Minibinder mutations against an ArnR1-like winged helix-turn-helix protein

A methionine near the end of a helix sits in the middle of this site, among leucines and phenylalanines with charged residues around the rim. The target is an ArnR1-like winged helix-turn-helix domain-containing protein from an unclassified Nitrososphaerota, possibly just one domain of it. All structures and binding effects here are model predictions, and none is an experimental result.

Target sequence: MSAAYGTNLMSSVMEGKTISRKVNFRCKHEILRDILGYVKEQPRIKTHIMHHCNLSYTMLSFYLQLCIGMGLLVWDLSNSGALRITESGHRLFQVLMMLKGGM

Starting binder, 94 residues: SEELEAFLENFARFNRLLRSKPIDDLSTDQLEYILELLDFFIALADDNDPYIYFDDGIPRLVSGNYFFSNPAEAVETARELGIPVPPLDEEEEE

In silico complex, binder last:
Amino acid sequence: MSAAYGTNLMSSVMEGKTISRKVNFRCKHEILRDILGYVKEQPRIKTHIMHHCNLSYTMLSFYLQLCIGMGLLVWDLSNSGALRITESGHRLFQVLMMLKGGM
Amino acid sequence: SEELEAFLENFARFNRLLRSKPIDDLSTDQLEYILELLDFFIALADDNDPYIYFDDGIPRLVSGNYFFSNPAEAVETARELGIPVPPLDEEEEE
């Protein structure tokens, strides 16, 4: 991976004006953004979320419990085993995209 | 408990603020507060399994399923927390 790799991503300069003192929180914000972004397109089953977001089972469990508990995702009862995004989840995704700093 | 009450209060504040108006209209202070609340939830979940509640007698960390990272650690954690260990290893390949 070259300089294009680093430039392509998202060493985005507009980290949303917010101050993150901890690298862990920034990494966790990125994971949340990826999960919410993937699920907002359509309901997704857990295994698909895990593979798309490149998560271990432990990380998947942590973030799904967090998302469900915060009301960002809910089980889609009409689509067995799938999670769907809520309005709050969609809105948090928008906030997290601002941290990514779209040019 | 006191931790559960704090979670529920911050949960209500988080959702109310997120839904109060279009995200583009939120001030920088409001956006920072949303992120502070998010970091509160992340830290609470990351340090332990702090916001466990019971849904019809079934312990749930939140409103979702209860998961374990690997069998030995999951059993140890559930025993320490007094939570029944669900049979996850058959459905969790890998």

The methionine is target M70, and the starting binder surrounds it with F11 and F14 from helix 1 and L38 and F41 from helix 2. Binder L18, I23, L31 and L35 lie along the target helix that carries R91, L92, V95 and L99. Mutations are always in the binder, and each mutant is built on and compared with the template, meaning the best design so far.

Mutant 1. With L18→R, Y51→N and F68→G, the predicted binding outlook is strongly negative. In the template, L18 rests against target S88, R91 and L92, Y51 grazes target Q65 and L66, and F68 makes no steady contact. The mutant has no reliable pose. An arginine beside target R91 could be repelled, and losing two aromatic rings could loosen the fold, but these effects cannot be separated.

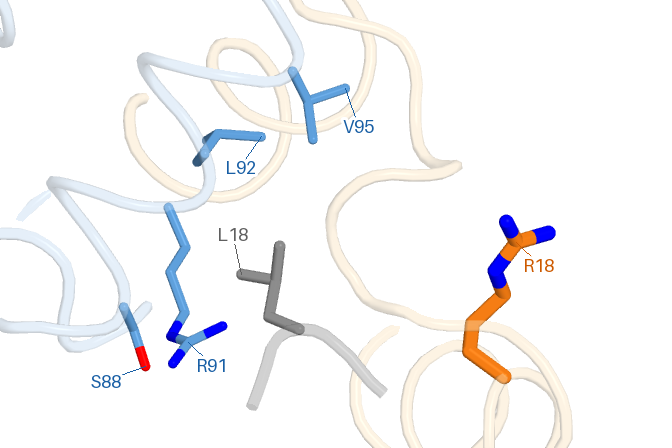
L18→R laid onto the template pose near target S88, R91, L92 and V95, with the old side chain gray, the new one orange and target residues blue. In every panel, a dashed line is a polar contact in that particular model; the text goes by what most predictions agree on, which may be fewer bonds.

Mutant 2. Under T28→R, predicted binding is better. T28, in helix 2, has no steady contact, whereas arginine reaches target L99, presumably with the nonpolar stretch of its long side chain. The pose also shifts, so binder I23 gains target M98 and binder V62 leaves target Q65. Either the added reach or the shift may account for the gain. This mutant becomes the template.

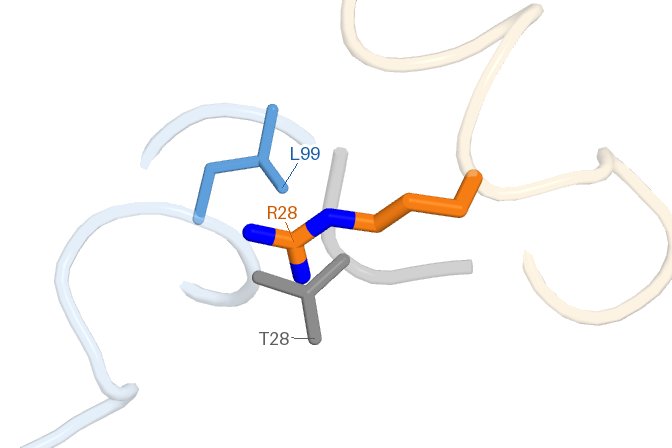
T28→R beside target L99, with the old binder laid onto the new pose.

Mutant 3. With S1→L, L31→V and P50→L, the binder is expected to bind far less tightly. Positions 1 and 50 stay off the target. L31 packs against target V95 and L99, but the shorter valine only brushes V95 and M98, and binder R28 loses L99 as the pose moves. Lost reach is a plausible cause, though removing a loop proline may also matter.

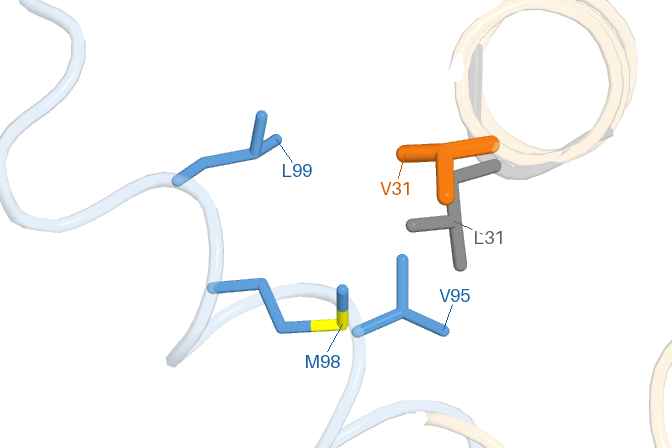
L31→V with target V95, M98 and L99.

Mutant 4. For the variant carrying E3→F, R28→L and D49→W, the modelled interface binds about the same. Position 3 makes no contact either way. Leucine at 28 gives up target L99 and only skims target M14 and K17, while the loop tryptophan finds target Q65. A loss and a gain may cancel, or the arginine's contact may be dispensable. The template keeps R28.

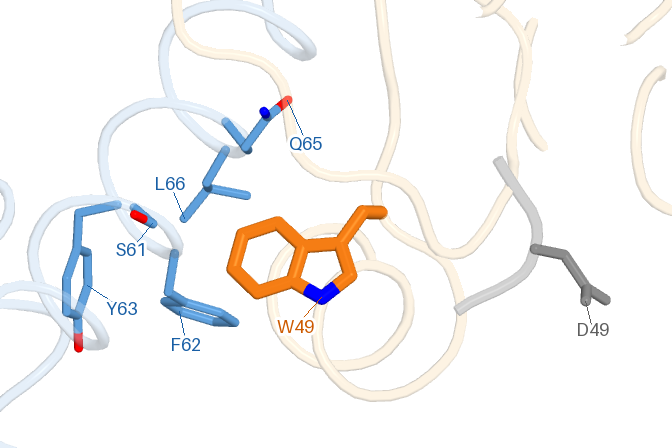
D49→W near target F62, Q65 and L66, with the old binder laid onto the new pose.

Mutant 5. Following F14→V, L18→E and L31→W, predicted affinity decreases sharply. All three positions are nonpolar contacts in the template, with F14 covering target M70, L72 and L92. No dependable pose emerges. Valine could leave a cavity, glutamate could bury a charge against target L92, and tryptophan could crowd target V95, so no single mutation can be blamed.

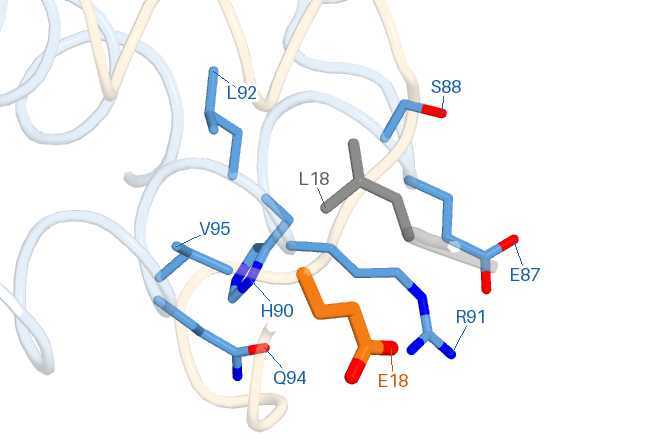
L18→E laid onto the template pose near target S88, R91, L92 and V95.

Mutant 6. With A6→Q, L18→I and F41→Y, the computed outlook is strongly negative. A6 is off the interface, L18 meets target S88, R91 and L92, and F41 lies against target M70. The mutant's placement is too uncertain to give new contacts. A tyrosine hydroxyl might fit poorly in the nonpolar surroundings of M70, but this mutant cannot establish that.

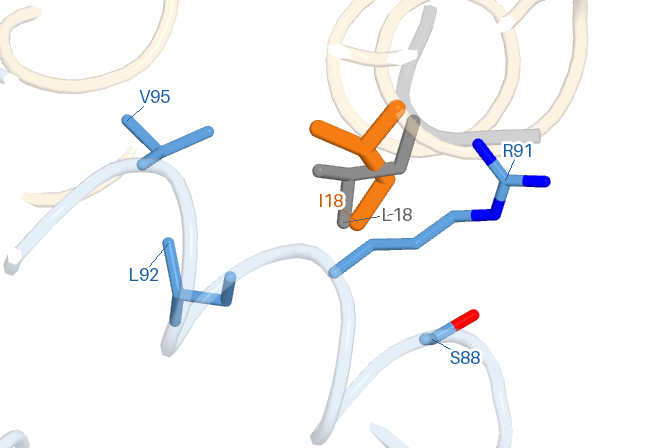
L18→I with target S88, R91, L92 and V95.

Mutant 7. Under L44→M, L61→D and S63→Y, predicted binding is essentially unaffected. None of these positions holds a steady contact before or after, yet the pose shifts. The backbones of binder D56 and G57 gain hydrogen bonds to target Q65, while binder D46 loses target F62 and its salt bridge to target K28. The exchange appears roughly even, and the template stays.

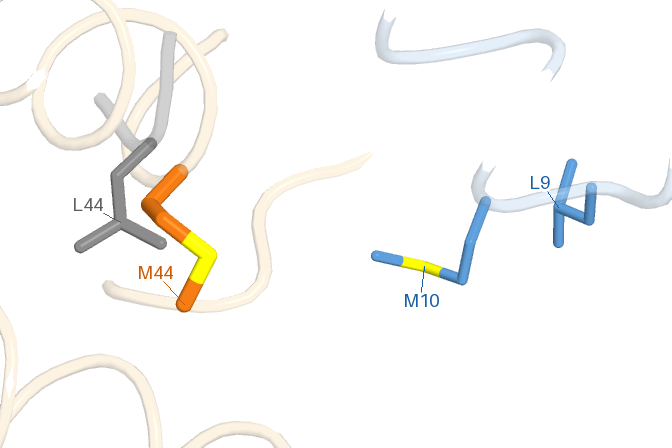
L44→M with target L9 and M10.

Mutant 8. With A45→F, the binder is expected to bind more tightly. Alanine at this helix 2 position touches only target F62. Phenylalanine keeps that contact and adds target Q65, L66 and G69. The ring probably fills space that a methyl group leaves open, helped by the absence of a side chain on G69. Although binder I42 loses target L32 in the shifted pose, this mutant becomes the template.

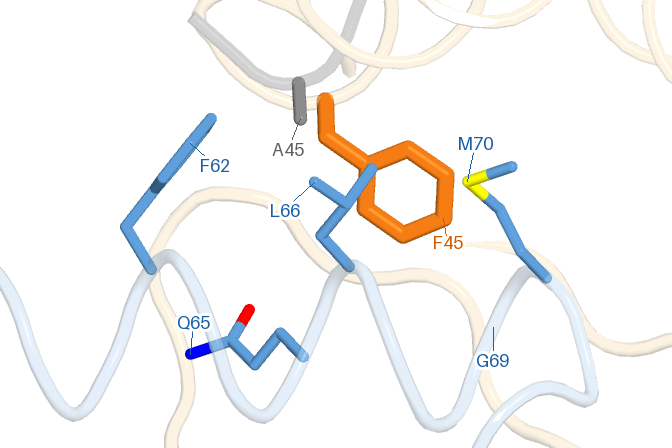
A45→F with target F62, Q65, L66, G69 and M70.

Mutant 9. For the Y66→H variant, the interface is predicted to bind no differently. Neither ring at this loop position makes steady contact with the target, which likely explains why a smaller, more polar one is tolerated. The template keeps tyrosine.

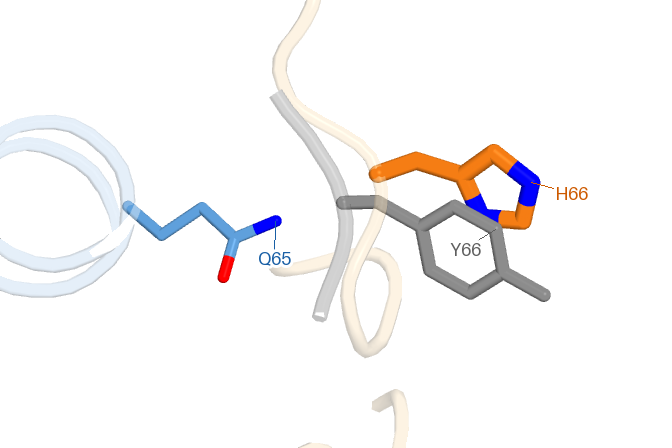
Y66→H with target Q65.

Mutant 10. Following L31→K, computed affinity is maintained. Lysine packs against target V95 and L99 just as leucine does, and binder I42 picks up target F25. The lysine's methylene chain can presumably cover the nonpolar surface while its charge stays in solvent. Set beside the valine of mutant 3, this suggests that length matters here. The template is unchanged.

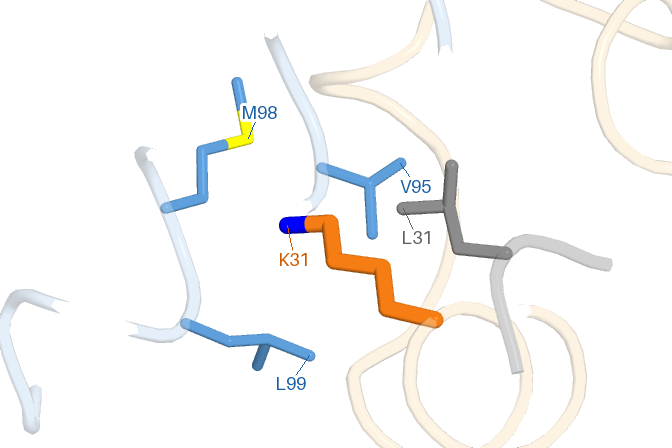
L31→K with target V95, M98 and L99.

Mutant 11. The predicted binding outlook for F11→T is negative. F11 lies against target M70, whereas threonine makes no steady contact and the pose shifts. Aromatic rings pack well against methionine's sulfur and methyl group, and a short polar side chain probably leaves that surface partly uncovered.

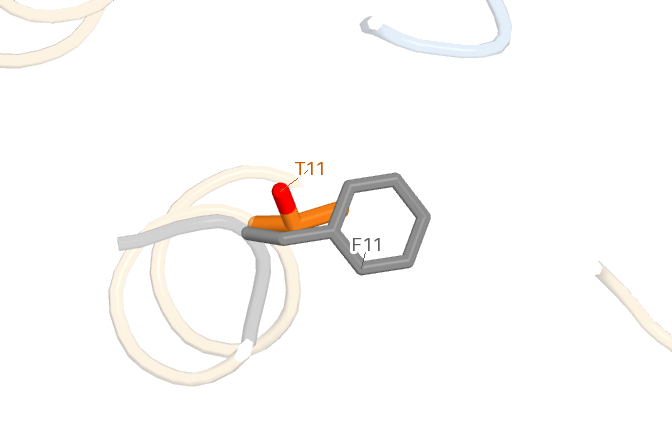
F11→T with the old binder laid onto the new pose and no target residue close enough to draw.

Mutant 12. Under F11→T, L31→K and N48→V, modelled binding is worse. Position 11 again loses target M70, K31 retains target V95 and L99, and position 48 stays off the target. Binder R19 also loses a hydrogen bond to target S88. Given the two preceding mutants, F11→T is the likeliest cause.

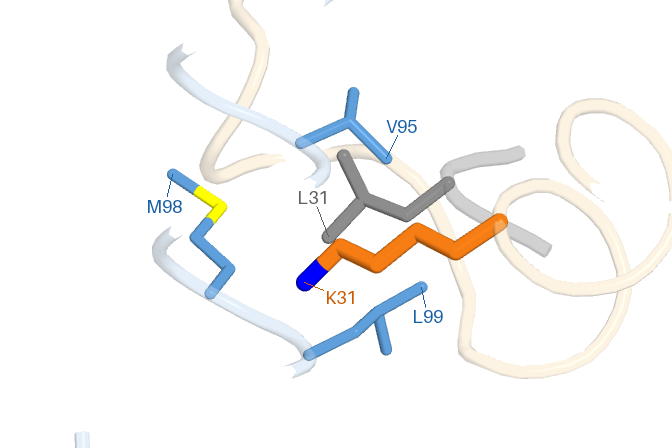
L31→K with target V95, M98 and L99.

Mutant 13. With Q30→E, the binder is expected to bind just as tightly. This helix 2 position has no steady contact as either an amide or an acid, so the added charge probably faces solvent. The template keeps glutamine.

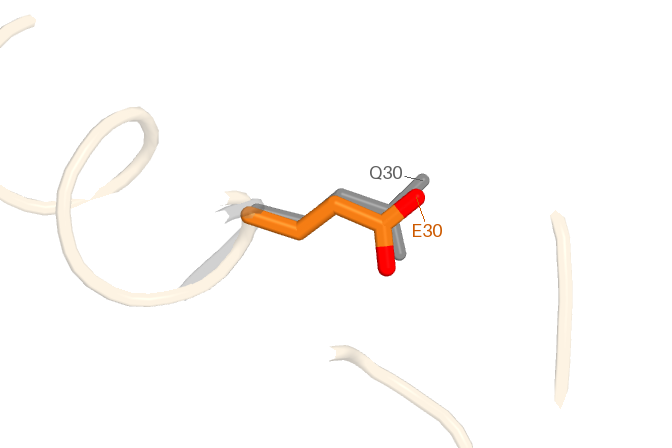
Q30→E, with no target residue close enough to draw.

Mutant 14. For the variant with I23→V, L31→K and E91→V, the predicted interface binds better. V23 keeps all of isoleucine's partners, target R91, Q94, V95 and M98. K31 keeps target V95 and L99, and binder position 91 makes no contact either way. The pose shifts and binder I42 gains target F25, but that contact also appears in mutant 10 without benefit. The contacts therefore do not explain the gain. All three mutations enter the template.

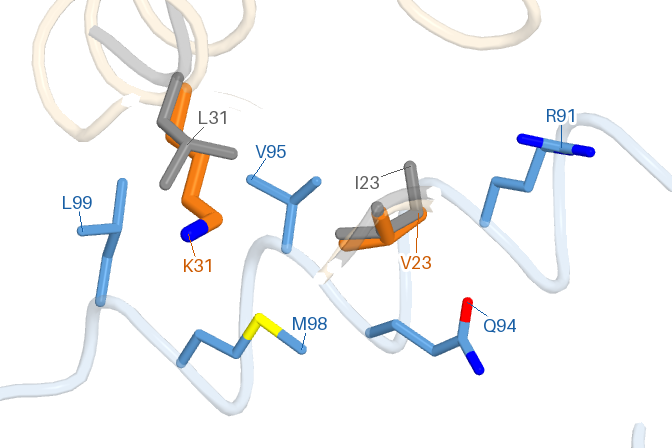
I23→V and L31→K with target R91, Q94, V95, M98 and L99.

Mutant 15. Following E76→R, predicted affinity decreases. E76, in helix 3, is off the interface, while arginine lies against target W75. In the shifted pose, binder T77 hydrogen-bonds to W75 and binder F68 meets target I68 and G69. These added contacts do not account for a loss, although the charge reversal or the new pose may carry a cost. The mutation is dropped.

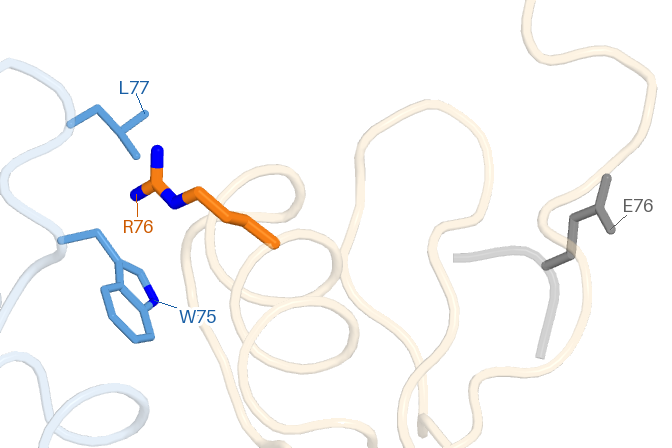
E76→R near target W75 and L77, with the old binder laid onto the new pose.

Mutant 16. The computed binding outlook for V23→F is strongly negative. Phenylalanine still touches target Q94, V95 and M98 but loses target R91. As the pose moves, binder R19 loses its packing against target E87 and binder K31 leaves target L99. Since isoleucine and valine both fit, the ring is probably too bulky for this loop position and displaces its neighbours.

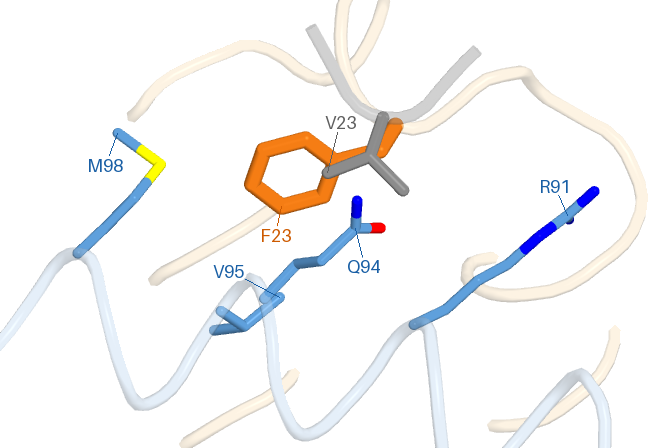
V23→F with target R91, Q94, V95 and M98.

Mutant 17. Under L18→I, predicted binding is about the same. Isoleucine preserves the packing against target S88, R91 and L92 and the backbone hydrogen bond to R91, though binder I42 slips off target F25. This points toward F41→Y or A6→Q as the trouble in mutant 6, with the caveat that the templates differ. L18 stays.

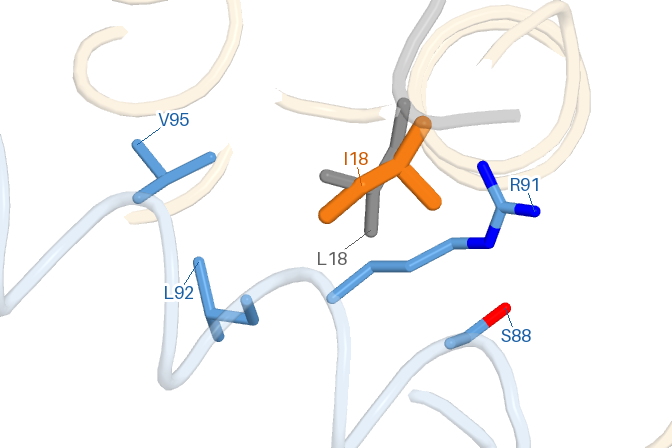
L18→I with target S88, R91, L92 and V95.

The best design overall is mutant 14, which carries I23→V, T28→R, L31→K, A45→F and E91→V. It is predicted to bind far better than the starting binder, and its interface is modelled with confidence.

Final sequence: SEELEAFLENFARFNRLLRSKPVDDLSRDQKEYILELLDFFIALFDDNDPYIYFDDGIPRLVSGNYFFSNPAEAVETARELGIPVPPLDEVEEE

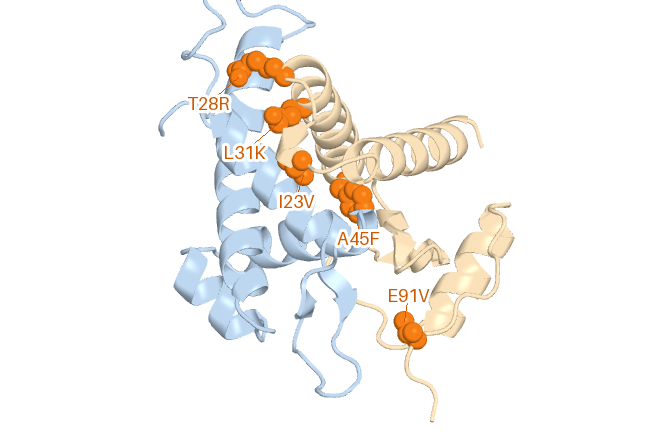
The final complex, with the target pale blue, the binder pale orange and side chains that differ from the start as orange spheres.

The predictions favor a binder that encloses target M70 in nonpolar side chains, here F11, F14, L38 and F41, and sets a large aromatic at position 45 against target F62, Q65, L66 and G69. Along the target helix from S88 to L99, they favor leucine or isoleucine at binder position 18, a compact branched residue at 23, and long side chains at 28 and 31, where charged tips are tolerated. Binder N15, R19 and D39 add polar contacts to target S88, E87 and H29, though none is mutated here.

The clearest changes to avoid are a small polar residue at 11, a bulky ring at 23 and arginine at 76. Charge at 18, valine at 14, valine or tryptophan at 31 and tyrosine at 41 are suspect, but appear only alongside other mutations. Extra contacts alone do not ensure tighter predicted binding.